Client: An arginine on a helix of my target, the Lactobacillus PTS sugar transporter subunit IIA, faces my nanobody's CDR3. What belongs around it?

The target: MTQLAGESAFCQQILQQMTLQPIGSQGMDMNAVLSAIVTAVPDEYVKDRLEVAQRLKKRLDLAPLGLPGSHLALLHTRTRAVSKCFFAIYDLAEPIAMTAMDQSKIMVKRQLLLLAPEDLPEASANVLGMISSFLVMSDQTLQLFESGNCQEIAAAIAQQYLGQVTQRLNQARGQS

The starting nanobody: EVQLVESGGGLVQAGGSLRLSCVASGITSELVYMAWYRQPPGNERDWVATILNGRTYYADSVKGRFTVSRDNAKNTLYLQMNSLEPEDTATYYCWDNYLEIWGQGTLVTVSS

Consultant: That is target R59, numbering each chain sequentially rather than by an antibody scheme. All structures and binding changes here are computed, not measured.

Client: Would a variant with S to A at position 29, N to K at 97 and E to L at 100 outbind the start?

Consultant: Probably not; it is predicted to fall far short. In the starting binder, S29 hydrogen-bonds to target N126, N97 to R59, and E100 forms salt bridges with target R55 and R59. The variant cannot be placed reliably. Adding positive charge near two arginines may be the trouble.

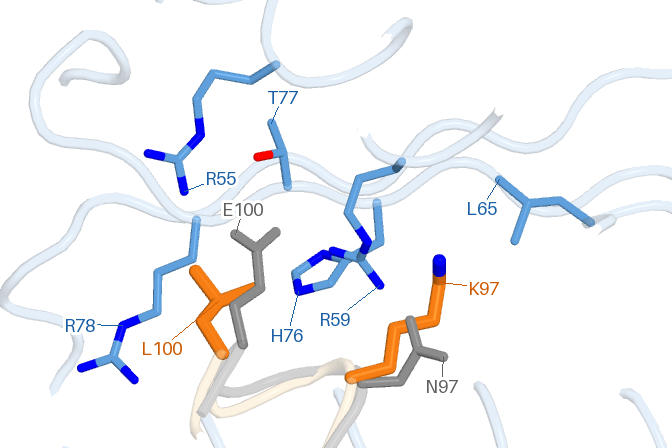
E to L at 100 and N to K at 97, overlaid on the earlier pose near target R55 and R59, with old side chains gray, new ones orange and target residues blue. In every panel, a dashed line is a polar contact in that particular model; only those that persist from model to model count as bonds in the text.

Client: Could E to Q at position 100 give a tighter hold?

Consultant: Yes, a tighter predicted hold, so this becomes the parent for further swaps. This CDR3 residue gives up its salt bridges and rests against target K58, R59 and L62. The binder shifts, and its E30 reaches target H76 and R78, which may explain the gain.

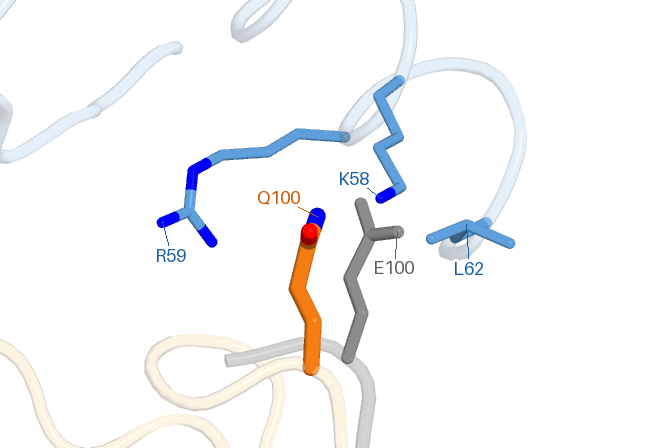
E to Q at 100 beside target K58, R59 and L62, with the old binder overlaid on the new pose.

Client: Is Y to L at position 33 with Y to E at 98 worth synthesizing?

Consultant: No, it is predicted to bind worse. Binder L33 still touches target M101 but loses A63 and the bond to P64's backbone. Position 98 trades contact with target R78 for H76 and a salt bridge to R59, apparently too little to replace two aromatic rings.

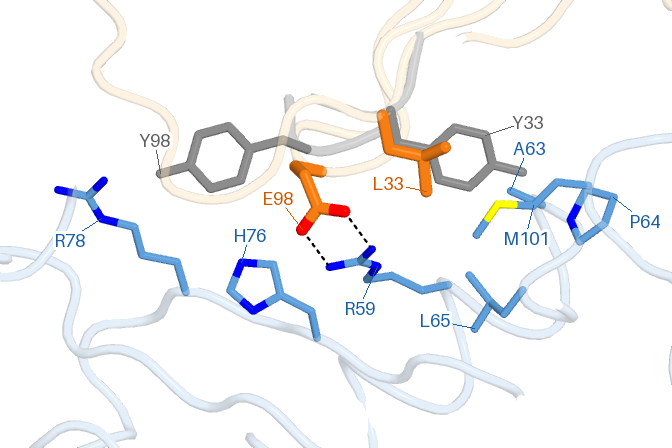
Y to E at 98 and Y to L at 33 among target R59, H76 and M101.

Client: Consider E to D at position 30. Does it raise, lower or preserve binding?

Consultant: It is expected to lower it. This CDR1 residue keeps its polar links to target H76, R78 and S132, but no longer nestles against H76, A125 and L128. Glutamate's extra carbon seems useful in this pose.

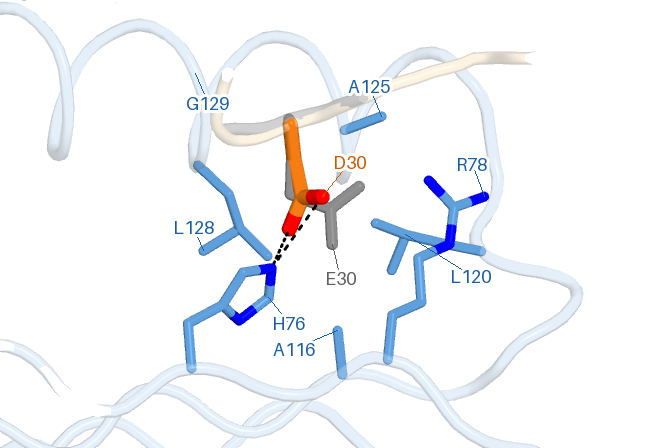
E to D at 30 near target H76, R78, A125 and L128.

Client: What's the likely effect of V to D at position 32?

Consultant: A large predicted loss in binding. Neither side chain has a stable partner on the target here, so the contacts don't explain it.

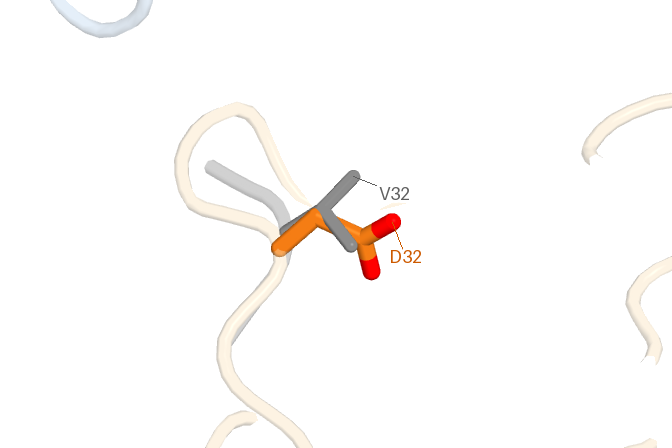
V to D at 32, with no target residue near enough to draw.

Client: True or false: S to G at position 29 with Y to R at 33 would boost affinity.

Consultant: True, predicted affinity rises, making this the parent. Position 29 has no lasting contact either way. Binder R33 keeps target M101, leaves A63 and P64, meets V136 and hydrogen-bonds to S132. The pose moves, and binder E30 loses its salt bridge. Either swap could be responsible.

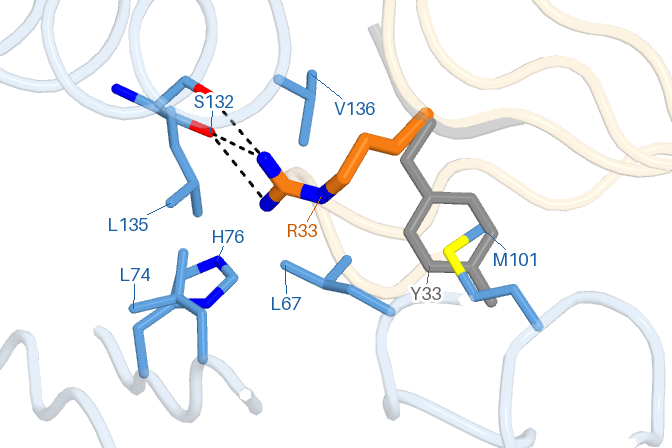
Y to R at 33 near target M101, S132 and V136, with the old binder overlaid on the new pose.

Client: If built, would N to E at position 97 with Y to I at 98 beat the parent?

Consultant: Probably not; they are expected to be about even. Binder E97 turns a hydrogen bond to target R59 into a salt bridge, while I98 keeps the backbone bond to H76 and settles against helix residues A125, L128 and G129. But the shifted pose takes binder R33 away from its partners and close to target R59, where repulsion may cancel any benefit.

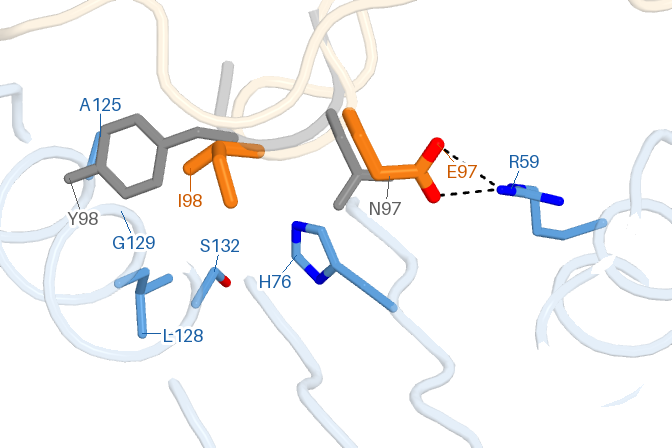
Y to I at 98 and N to E at 97 near target R59, H76 and L128, with the old binder overlaid on the new pose.

Client: Could those same swaps, N to E at 97 and Y to I at 98, tighten the hold alongside R to Y at position 33?

Consultant: Yes, the modelled hold is tighter, and all three carry forward. Binder E97 and I98 make the contacts just described, and Y33 leans on target M101. Only position 33 differs from the previous variant, which suggests that removing the positive charge near R59 lets the CDR3 pair pay off.

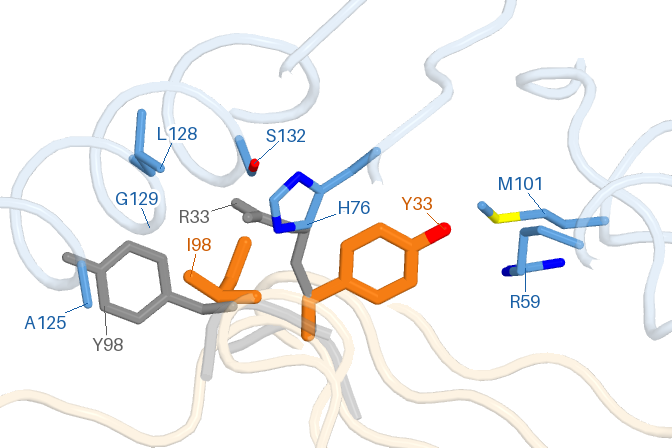
Y to I at 98 and R to Y at 33 near target R59, M101 and L128, with the old binder overlaid on the new pose.

Client: Going by predicted binding, is V to D at position 32 with L to R at 99 worth making?

Consultant: Yes, likely worth it; computed binding improves, and this is the new parent. Binder R99 retains the backbone bond to target R78 and adds a salt bridge to E122, a hydrogen bond to N126 and contact with A125. Position 32 already lies against target G129 and S133 in this pose, and aspartate hydrogen-bonds to S133, perhaps why a previously harmful swap is now tolerated.

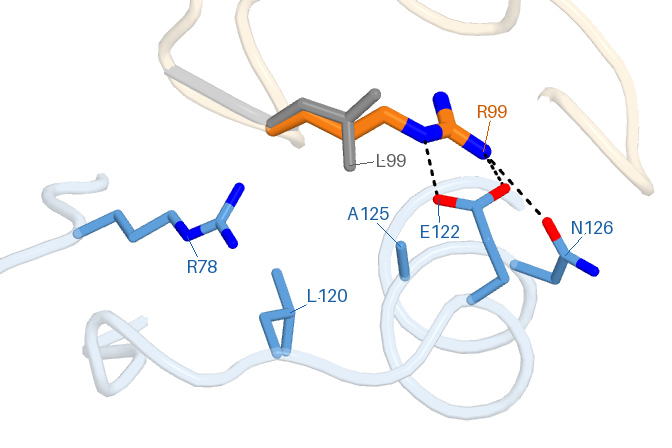
L to R at 99 beside target R78, E122, A125 and N126.

Client: Take N to G at position 53, G to E at 54 and E to D at 97. Is binding raised, lowered or preserved?

Consultant: Preserved, by prediction, so the parent stays. In CDR2, G53 loses a hydrogen bond and only grazes target S133, while position 54 remains unengaged. Binder D97 keeps the R59 salt bridge and bonds to target H76, possibly compensating.

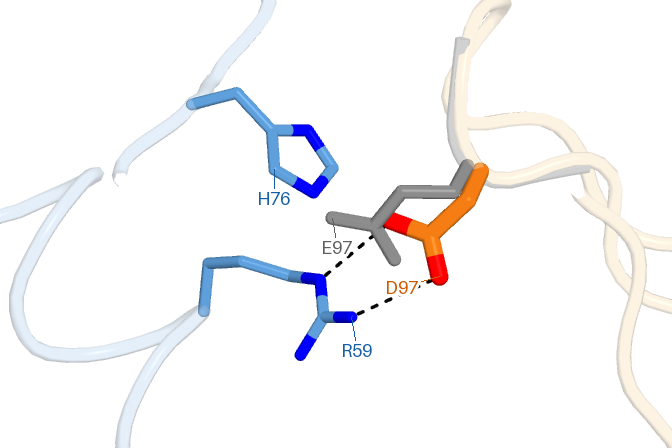
E to D at 97 with target R59 and H76.

Client: What should I expect from L to F at position 52 with E to L at 97?

Consultant: A large loss in modelled binding. In the parent, L52 fits against target S132 and V136, and E97 pairs with R59. No dependable pose emerges for the variant. Leucine cannot form that salt bridge, and phenylalanine may be too bulky.

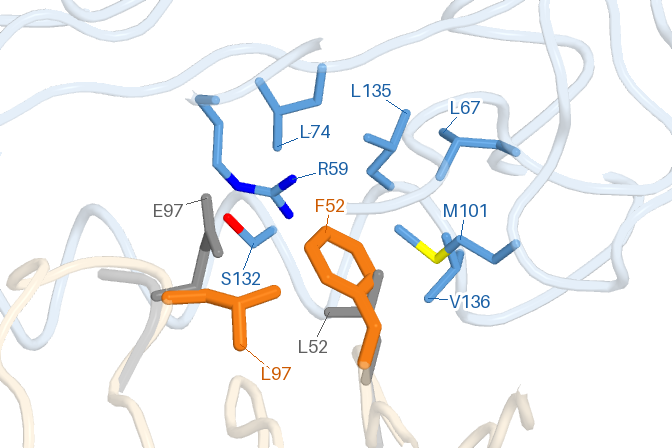
L to F at 52 and E to L at 97, overlaid on the earlier pose near target R59, S132 and V136.

Client: True or false: T to Y at position 50 with R to W at 55 would increase affinity.

Consultant: False; computed affinity drops sharply. Binder position 50, previously free, reaches target R59 and A63. Binder W55 stays on target V136 and adds L142, but loses the bond to V136's backbone. Framework residues V2, Y37 and W102 lose contacts, so the larger rings may unseat the binder.

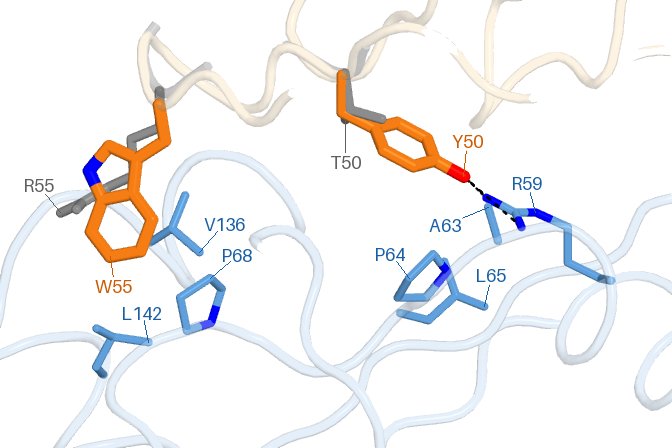
R to W at 55 and T to Y at 50 near target R59, A63, V136 and L142.

Client: Would a variant with D to P at position 32 and R to L at 99 beat the parent?

Consultant: Probably not; they are predicted to be even, and the parent is kept. The side-chain links to target S133, E122 and N126 go, while binder I27, T28 and G29 make fresh contacts with E122. CDR1 may be covering for the missing arginine.

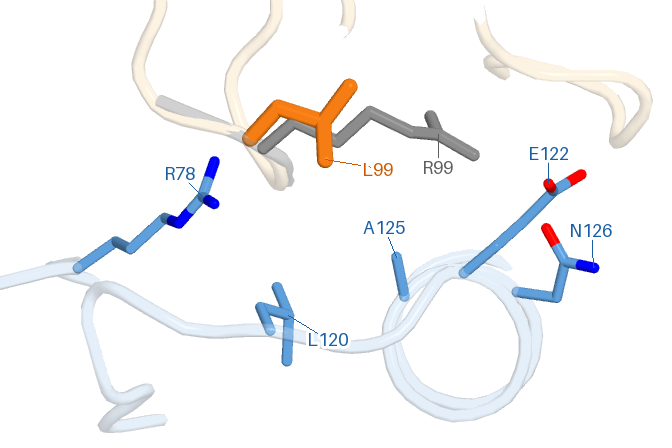
R to L at 99 near target R78, E122 and N126.

Client: Could G to Q at position 29, Y to M at 57 and E to D at 97 tighten the grip?

Consultant: No, the predicted grip is much looser. Binder Q29 touches target M130 in place of the backbone bond to N126, M57 loses target P68, and the pose shifts. D97 still pairs with R59 and was tolerated earlier, so suspicion falls on the other two swaps.

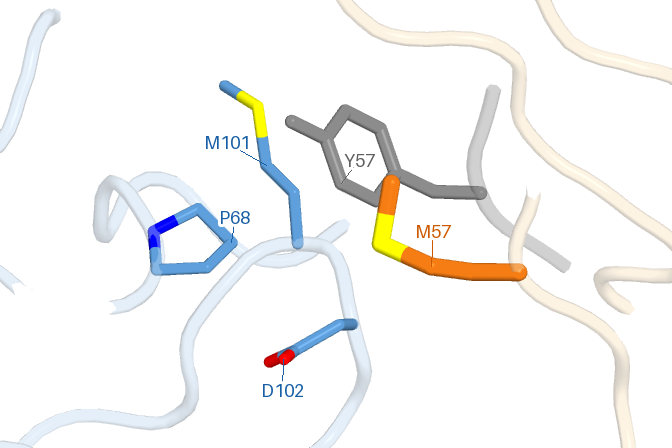
Y to M at 57 beside target P68, M101 and D102.

Client: Is Y to T at position 33 with A to T at 59 worth synthesizing?

Consultant: No, it is expected to bind worse. Binder T33 exchanges contact with target M101 for a hydrogen bond to S132, while binder position 59 only brushes target Q103 either way. Losing the ring against methionine is a plausible cause.

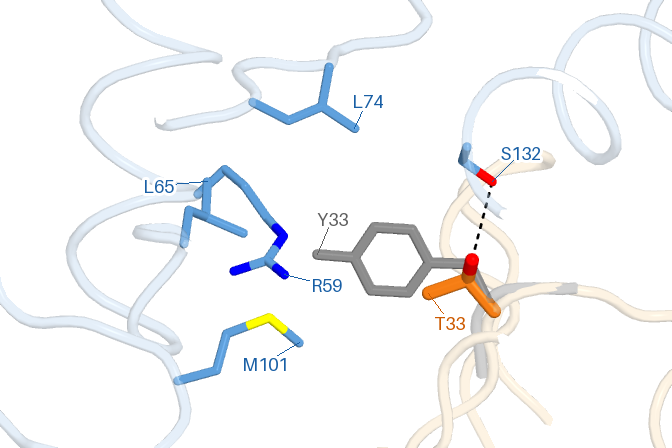
Y to T at 33 near target M101 and S132.

Client: Which design comes out best?

Consultant: The one carrying G29, D32, E97, I98, R99 and Q100. It is predicted to bind far better than the start, with a confidently modelled interface.

Its sequence: EVQLVESGGGLVQAGGSLRLSCVASGITGELDYMAWYRQPPGNERDWVATILNGRTYYADSVKGRFTVSRDNAKNTLYLQMNSLEPEDTATYYCWDEIRQIWGQGTLVTVSS

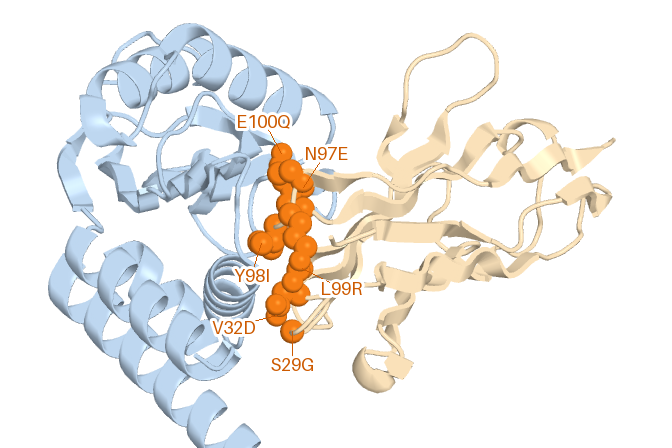
The final complex, with the target pale blue, the binder pale orange and side chains changed from the start as orange spheres.

Client: So what does this target want from a binder?

Consultant: The predictions favor a CDR3 with an acid at 97 for target R59, a hydrophobic side chain at 98 against A125 and L128, and neutral glutamine at 100. The backbone at 98 and 99 bonds to target H76 and R78, while binder R99 and D32 look replaceable as a pair. Tyrosines at 33 and 57 suit target M101, glycine fits at 29 by N126, and framework Y37, W47 and W102 cover target L62 to P64.

They disfavor losing the polar partner for R59 to lysine or leucine at 97, placing positive charge near that arginine, and adding bulky rings at 50, 52 and 55, though those warnings mostly rest on swaps made together.